Target, a BFD-like [2Fe-2S]-binding domain-containing protein from Wolinella succinogenes: MFDPHHRVLDRIVCECGGKTTREAIVIFQNTSLPFRKAKKLVTGCDRVCCRKALEKLFDMSFYGEFDLDEIERLLG

Starting nanobody: QVQLQESGGGLVQAGGSLRLSCAASERTFSILAMGWFRQGPGKEREFAAAINWKGGRTYYADSVKGRFTISRDNDKNTVYLQMNSLKPDDTAVYYCAASRIWLNGSWNIEELYDYWGQGTQVTVSS

The site combined the target's N-terminal loop (M1, F2, P4), helical residues (R22, I25, V26, Q29, N30 and S61 to Y63) and the loop from G64 to F66. The nanobody met it mostly with CDR3, helped by CDR1. Numbering is sequential along each chain, not an antibody scheme.

All structures and binding effects here were computed, not measured. Each design was built on and compared with the best so far, which I call the reference.

Design 1 swapped L32->V in CDR1 and I109->V in CDR3, which was predicted to weaken the association greatly. L32 had rested on target Q29 and I109 on target P4. Valine is a carbon shorter than either and may have fallen short, but the model found no reliable pose to check.

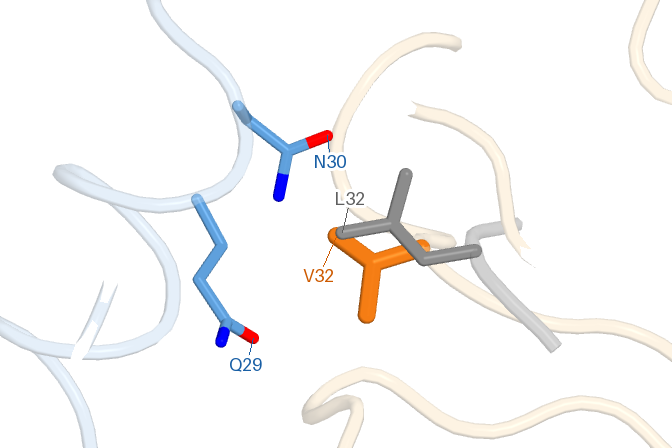
L32->V near target Q29 and N30, with the old side chain gray, the new one orange and target residues blue. The close-ups each come from a single predicted structure, whose polar contacts are dashed; a bond that most other predictions lack is treated as absent in the text.

Design 2, with N104->I and E111->H in CDR3, was expected to bind far worse. N104 had hydrogen-bonded to target E65 and, backbone to backbone, to G64, while E111 lay against target P4 and H5. Branched isoleucine might have strained that backbone pairing, though the pose was too uncertain to blame either swap.

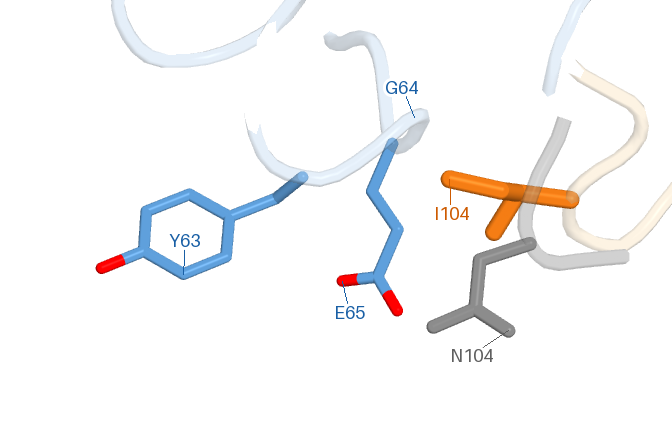
N104->I laid onto the earlier pose, beside target Y63, G64 and E65.

Design 3 combined I101->L and W102->I in CDR3 and was a much weaker predicted binder. I101 had packed against target F2, I25 and V26. W102 had covered target Y63 and G64, with a backbone hydrogen bond to Q29. No convincing pose emerged; the swaps kept the hydrophobicity, so shape may have mattered.

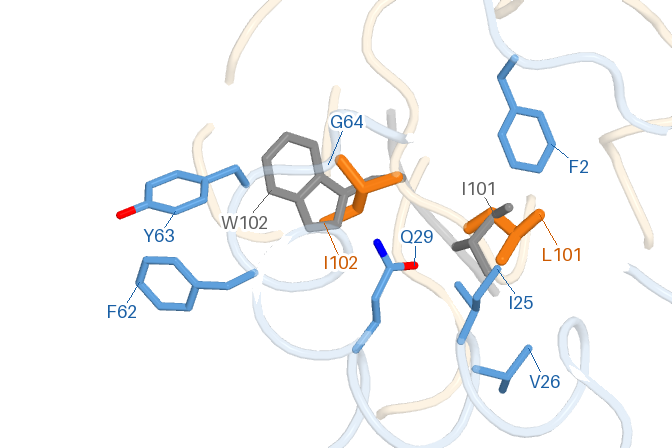
I101->L and W102->I among target F2, I25, V26, Q29, F62, Y63 and G64.

Design 4 tried I101->F alone, which was expected to lower affinity. The model could not place this variant with confidence. My inference is that the patch at target F2, I25 and V26 suited compact isoleucine better than a rigid ring.

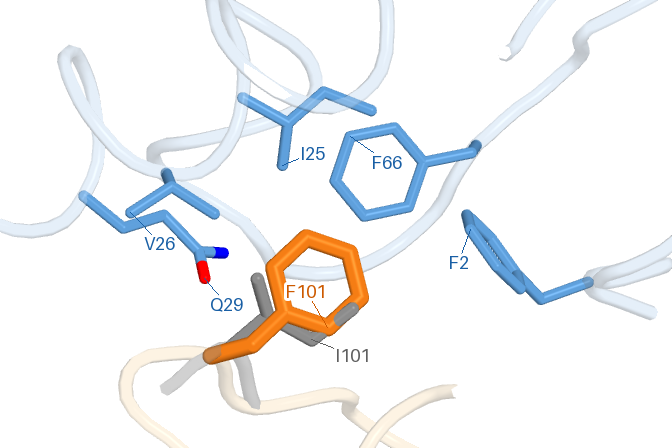
I101->F near target F2, I25, V26, Q29 and F66.

Design 5 made the CDR3 swaps I109->V and L112->G, and the modelled association weakened sharply. The old side chains had touched target P4 and F2, respectively. Both swaps removed nonpolar surface, and glycine may also have loosened the loop. The pose was unresolved.

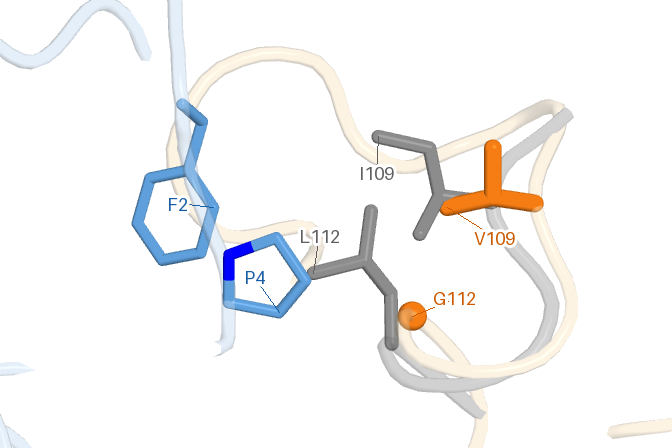
I109->V and L112->G laid onto the earlier pose, beside target F2 and P4.

Design 6, pairing W102->I with L103->F in CDR3, was predicted to bind far worse. W102 had lain over target Y63 and G64, and L103 against target F2 and F66. Losing the broad indole ring was a plausible cost, but without a trustworthy pose the effects could not be separated.

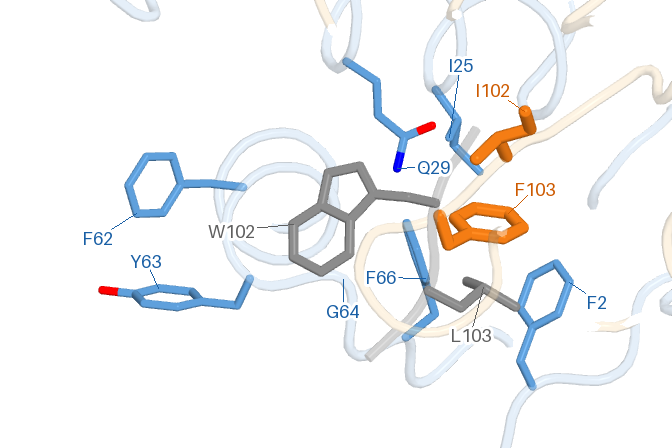
W102->I and L103->F among target F2, I25, Q29, F62, Y63, G64 and F66.

Design 7 carried W102->L and I109->T and was computed to be a much weaker binder, with no settled pose. Leucine offered less surface than tryptophan to target Y63 and G64, and threonine put a smaller, polar group where I109 had met target P4. Either could have hurt.

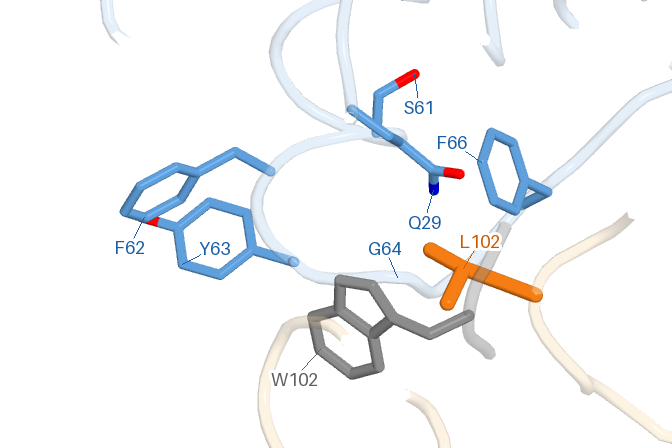
W102->L near target Q29, S61, F62, Y63, G64 and F66.

Design 8 introduced L32->P and N104->G, which lowered the expected affinity. Proline restricted the backbone where L32 had touched target Q29, while glycine freed it where N104 had paired with target G64. The loops may have changed shape, although the placement was too doubtful to tell.

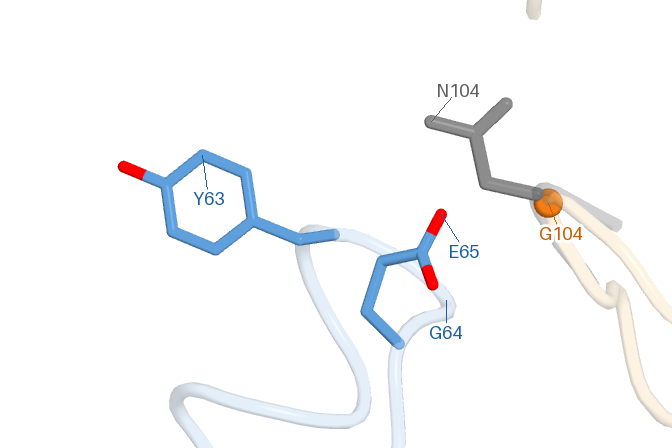
N104->G beside target Y63, G64 and E65.

In design 9, I109->L and L112->Y weakened the predicted association. The first moved a branch point next to target P4, and the second brought a larger ring to the contact with target F2. Poorer fit is possible, but there was no dependable pose to show it.

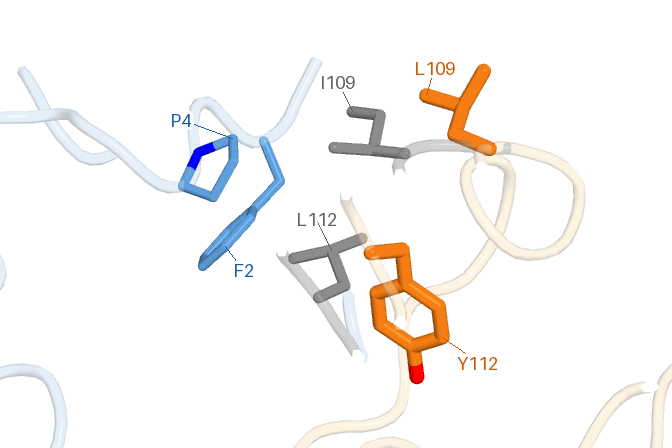
I109->L and L112->Y near target F2 and P4.

Design 10, the single CDR3 swap S106->Q, was predicted to bind better. Serine had only grazed target M1 and F2, whereas glutamine packed against both and hydrogen-bonded to the F2 backbone. Its longer side chain apparently brought a polar group within reach of the main chain. Binder N104 also gained contact with target G64. This became the reference.

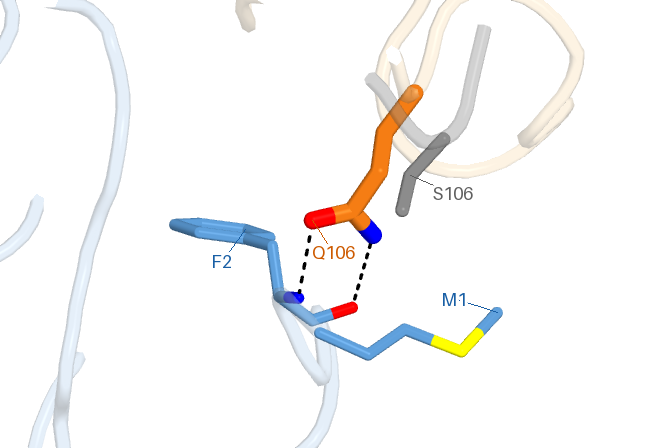
S106->Q beside target M1 and F2.

Design 11 added L32->I and I109->R and was a stronger predicted binder than the reference. I32 kept the contact with target Q29. R109 left target P4 to pack on M1 and hydrogen-bond to the F2 backbone, a job that suits a long side chain with a polar tip. Binder L112 picked up P4, while Q106 stopped packing on F2. Neither swap was tested alone, and both were carried forward.

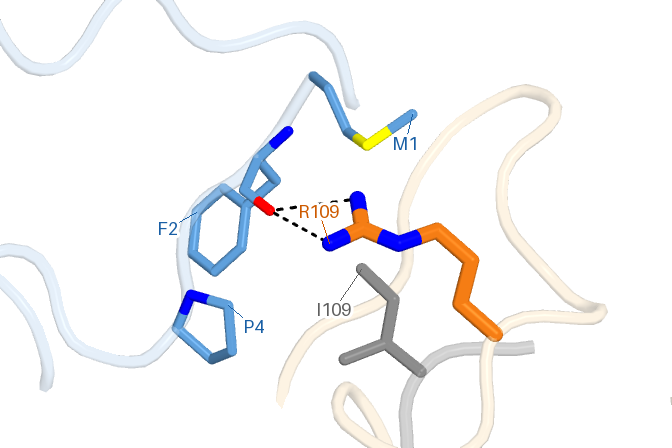
I109->R near target M1, F2 and P4.

Design 12 made K54->R and G55->S in CDR2, which cut the expected affinity sharply. Neither position had held a steady contact before. In a shifted pose, R54 packed on target F62 and hydrogen-bonded to the Q29 and F62 backbones, while S55 touched target Y63. Other contacts appeared, including a salt bridge from binder R57 to target E65, but W102 lost its packing on target Q29 and Y63. The gains may not have made up for disturbing CDR3.

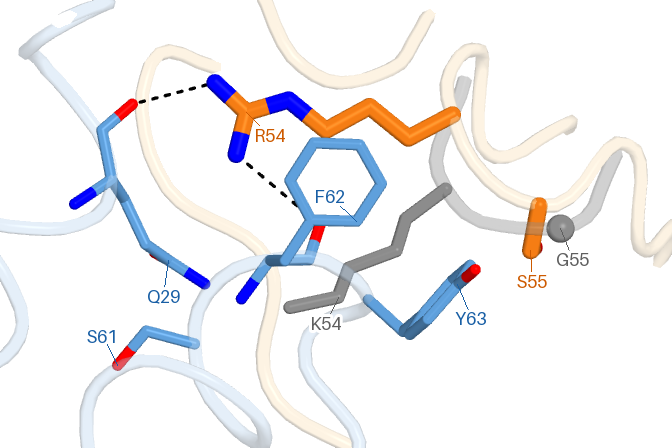
K54->R and G55->S near target Q29, S61, F62 and Y63, with the old binder laid onto the new pose.

In design 13, I101->L and Q106->W greatly weakened the modelled association. In the reference, I101 sat against target I25 and F66, and Q106 bonded to the target F2 backbone. Altered branching or the bulky indole could have disrupted these, but the pose was unreliable.

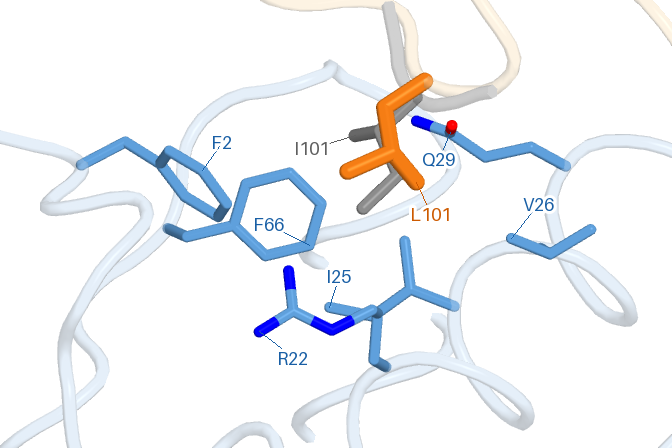
I101->L among target F2, R22, I25, V26, Q29 and F66.

Design 14, with K54->R alone, was predicted to bind far worse. The lysine had no steady partner to lose, the charge was unchanged and the variant could not be placed reliably, so the contacts did not explain this result.

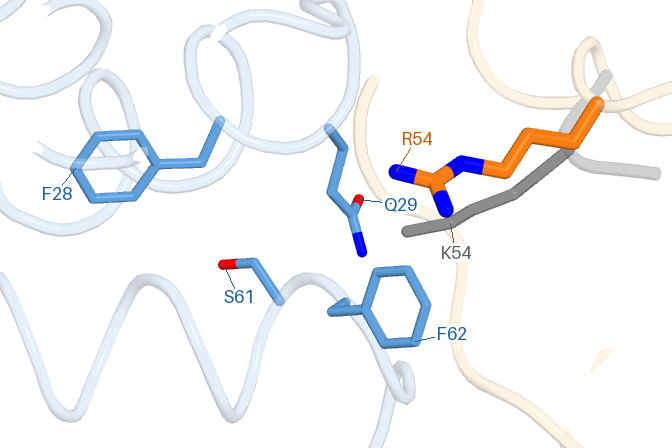
K54->R near target F28, Q29, S61 and F62.

Design 15 swapped N104->Y and was about level with the reference in predicted binding. Tyrosine lost the hydrogen bond to target E65 but still packed against it and kept the backbone pairing with target G64. That suggested the bond to E65 was replaceable. The reference stayed.

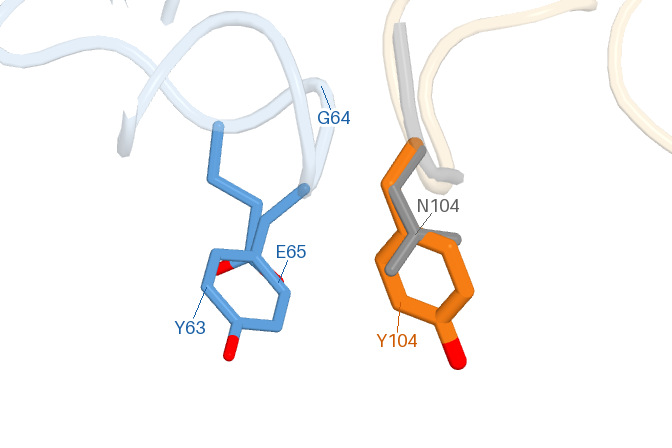
N104->Y beside target Y63, G64 and E65.

Design 16 combined K54->R with L103->F, which raised the expected affinity. R54 hydrogen-bonded to the target F62 backbone, and F103 took over leucine's contacts with target F2 and F66, though binder W102 lost packing on target Q29. Compared with design 14, adding F103 turned a large loss into a gain, perhaps by fitting its aromatic neighbors better. Whether it needed R54 was untested. Both swaps entered the reference.

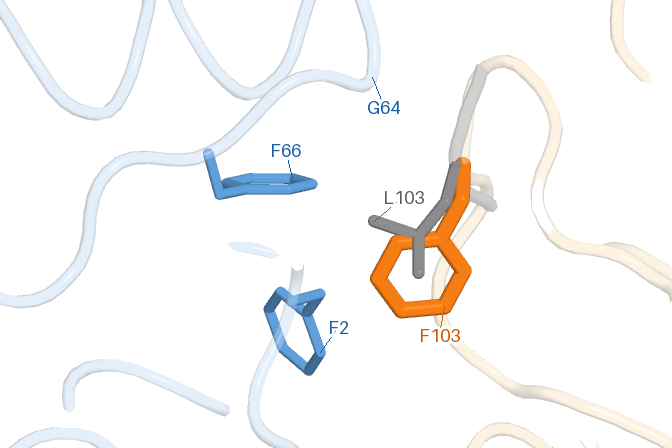
L103->F near target F2, G64 and F66.

In design 17, W102->L and L112->F weakened the predicted association severely and left no credible pose. One shrank the side chain over target Y63 and G64, and the other enlarged the one against target F2 and P4. Every design that replaced W102 fared badly, though each included another swap.

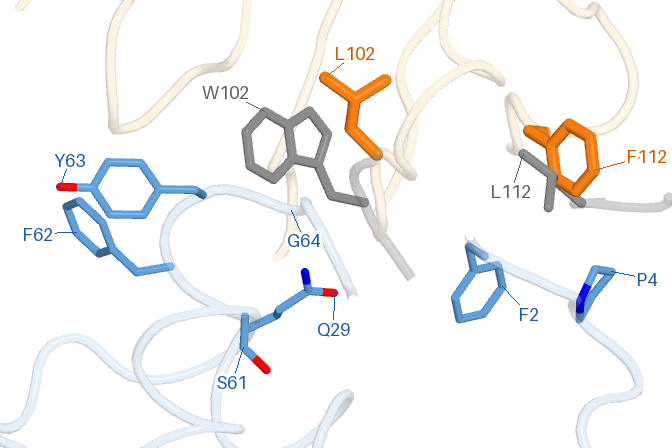
W102->L and L112->F among target F2, P4, Q29, S61, F62, Y63 and G64.

Design 18, with N104->D and E111->R, was computed to bind far worse. Aspartate put a negative charge where asparagine had bonded to target E65, and arginine reversed the charge next to target P4. Repulsion from E65 was plausible, but the pose was too uncertain to confirm it.

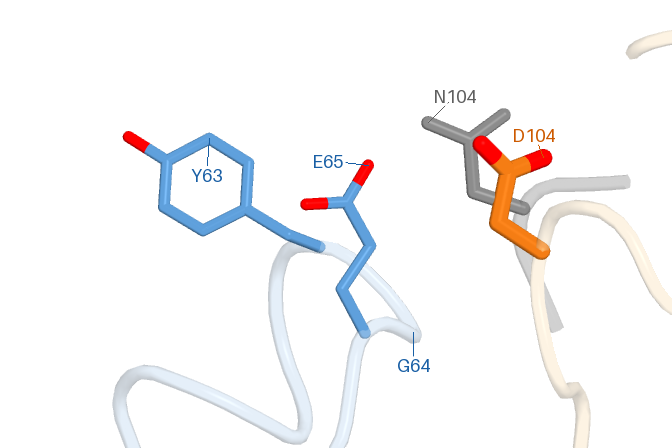
N104->D beside target Y63, G64 and E65.

Design 19 paired R54->L with N104->D and was a much weaker predicted binder. L54 touched target Q29 but gave up the bond to the F62 backbone. D104 kept the backbone pairing with target G64, yet its carboxylate sat close to that of E65, and binder W102 lost contact with target Y63. Repulsion and the lost contacts could all have contributed.

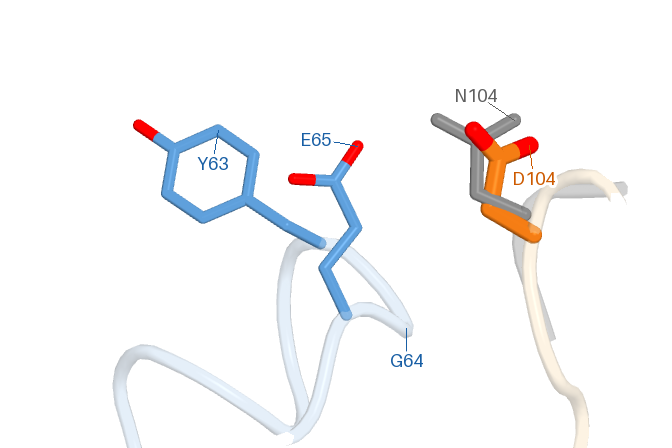
N104->D near target Y63, G64 and E65.

The best overall was design 16, carrying L32->I, K54->R, L103->F, S106->Q and I109->R. It was predicted to bind far better than the start, with moderate confidence in its interface.

Final sequence: QVQLQESGGGLVQAGGSLRLSCAASERTFSIIAMGWFRQGPGKEREFAAAINWRGGRTYYADSVKGRFTISRDNDKNTVYLQMNSLKPDDTAVYYCAASRIWFNGQWNREELYDYWGQGTQVTVSS

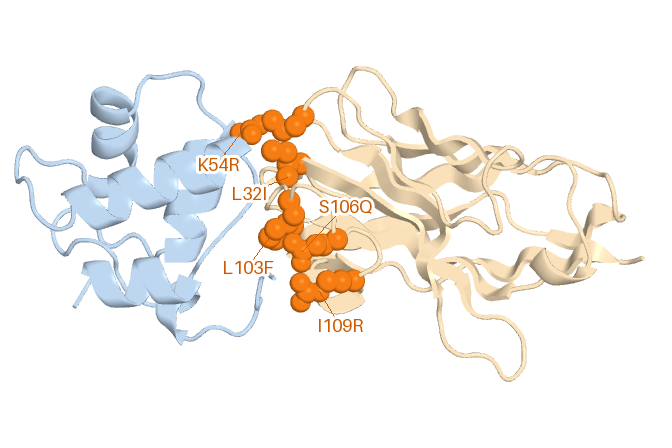
The final complex, with the target pale blue, the binder pale orange and side chains that differ from the start as orange spheres.

For this target, the predictions favored a hydrophobic CDR3 core: isoleucine at 101 against target I25 and F66, tryptophan at 102 over Y63 and G64, phenylalanine at 103 against F2 and F66, and leucine at 112 against F2 and P4. Around that core, they favored hydrogen bonds to the target's backbone. Position 104 paired with G64 as either asparagine or tyrosine. Long polar side chains at 106 and 109 reached F2, although only R109 remained a clear contact at the end. R54 reached F62 but appeared in an improved design only alongside F103.

The predictions argued against a ring at 101 and, less directly because the swaps came in pairs, against shrinking 102, resizing 112 or placing an acid at 104 beside target E65. They also gave no support to adding CDR2 contacts at the expense of the packing around W102.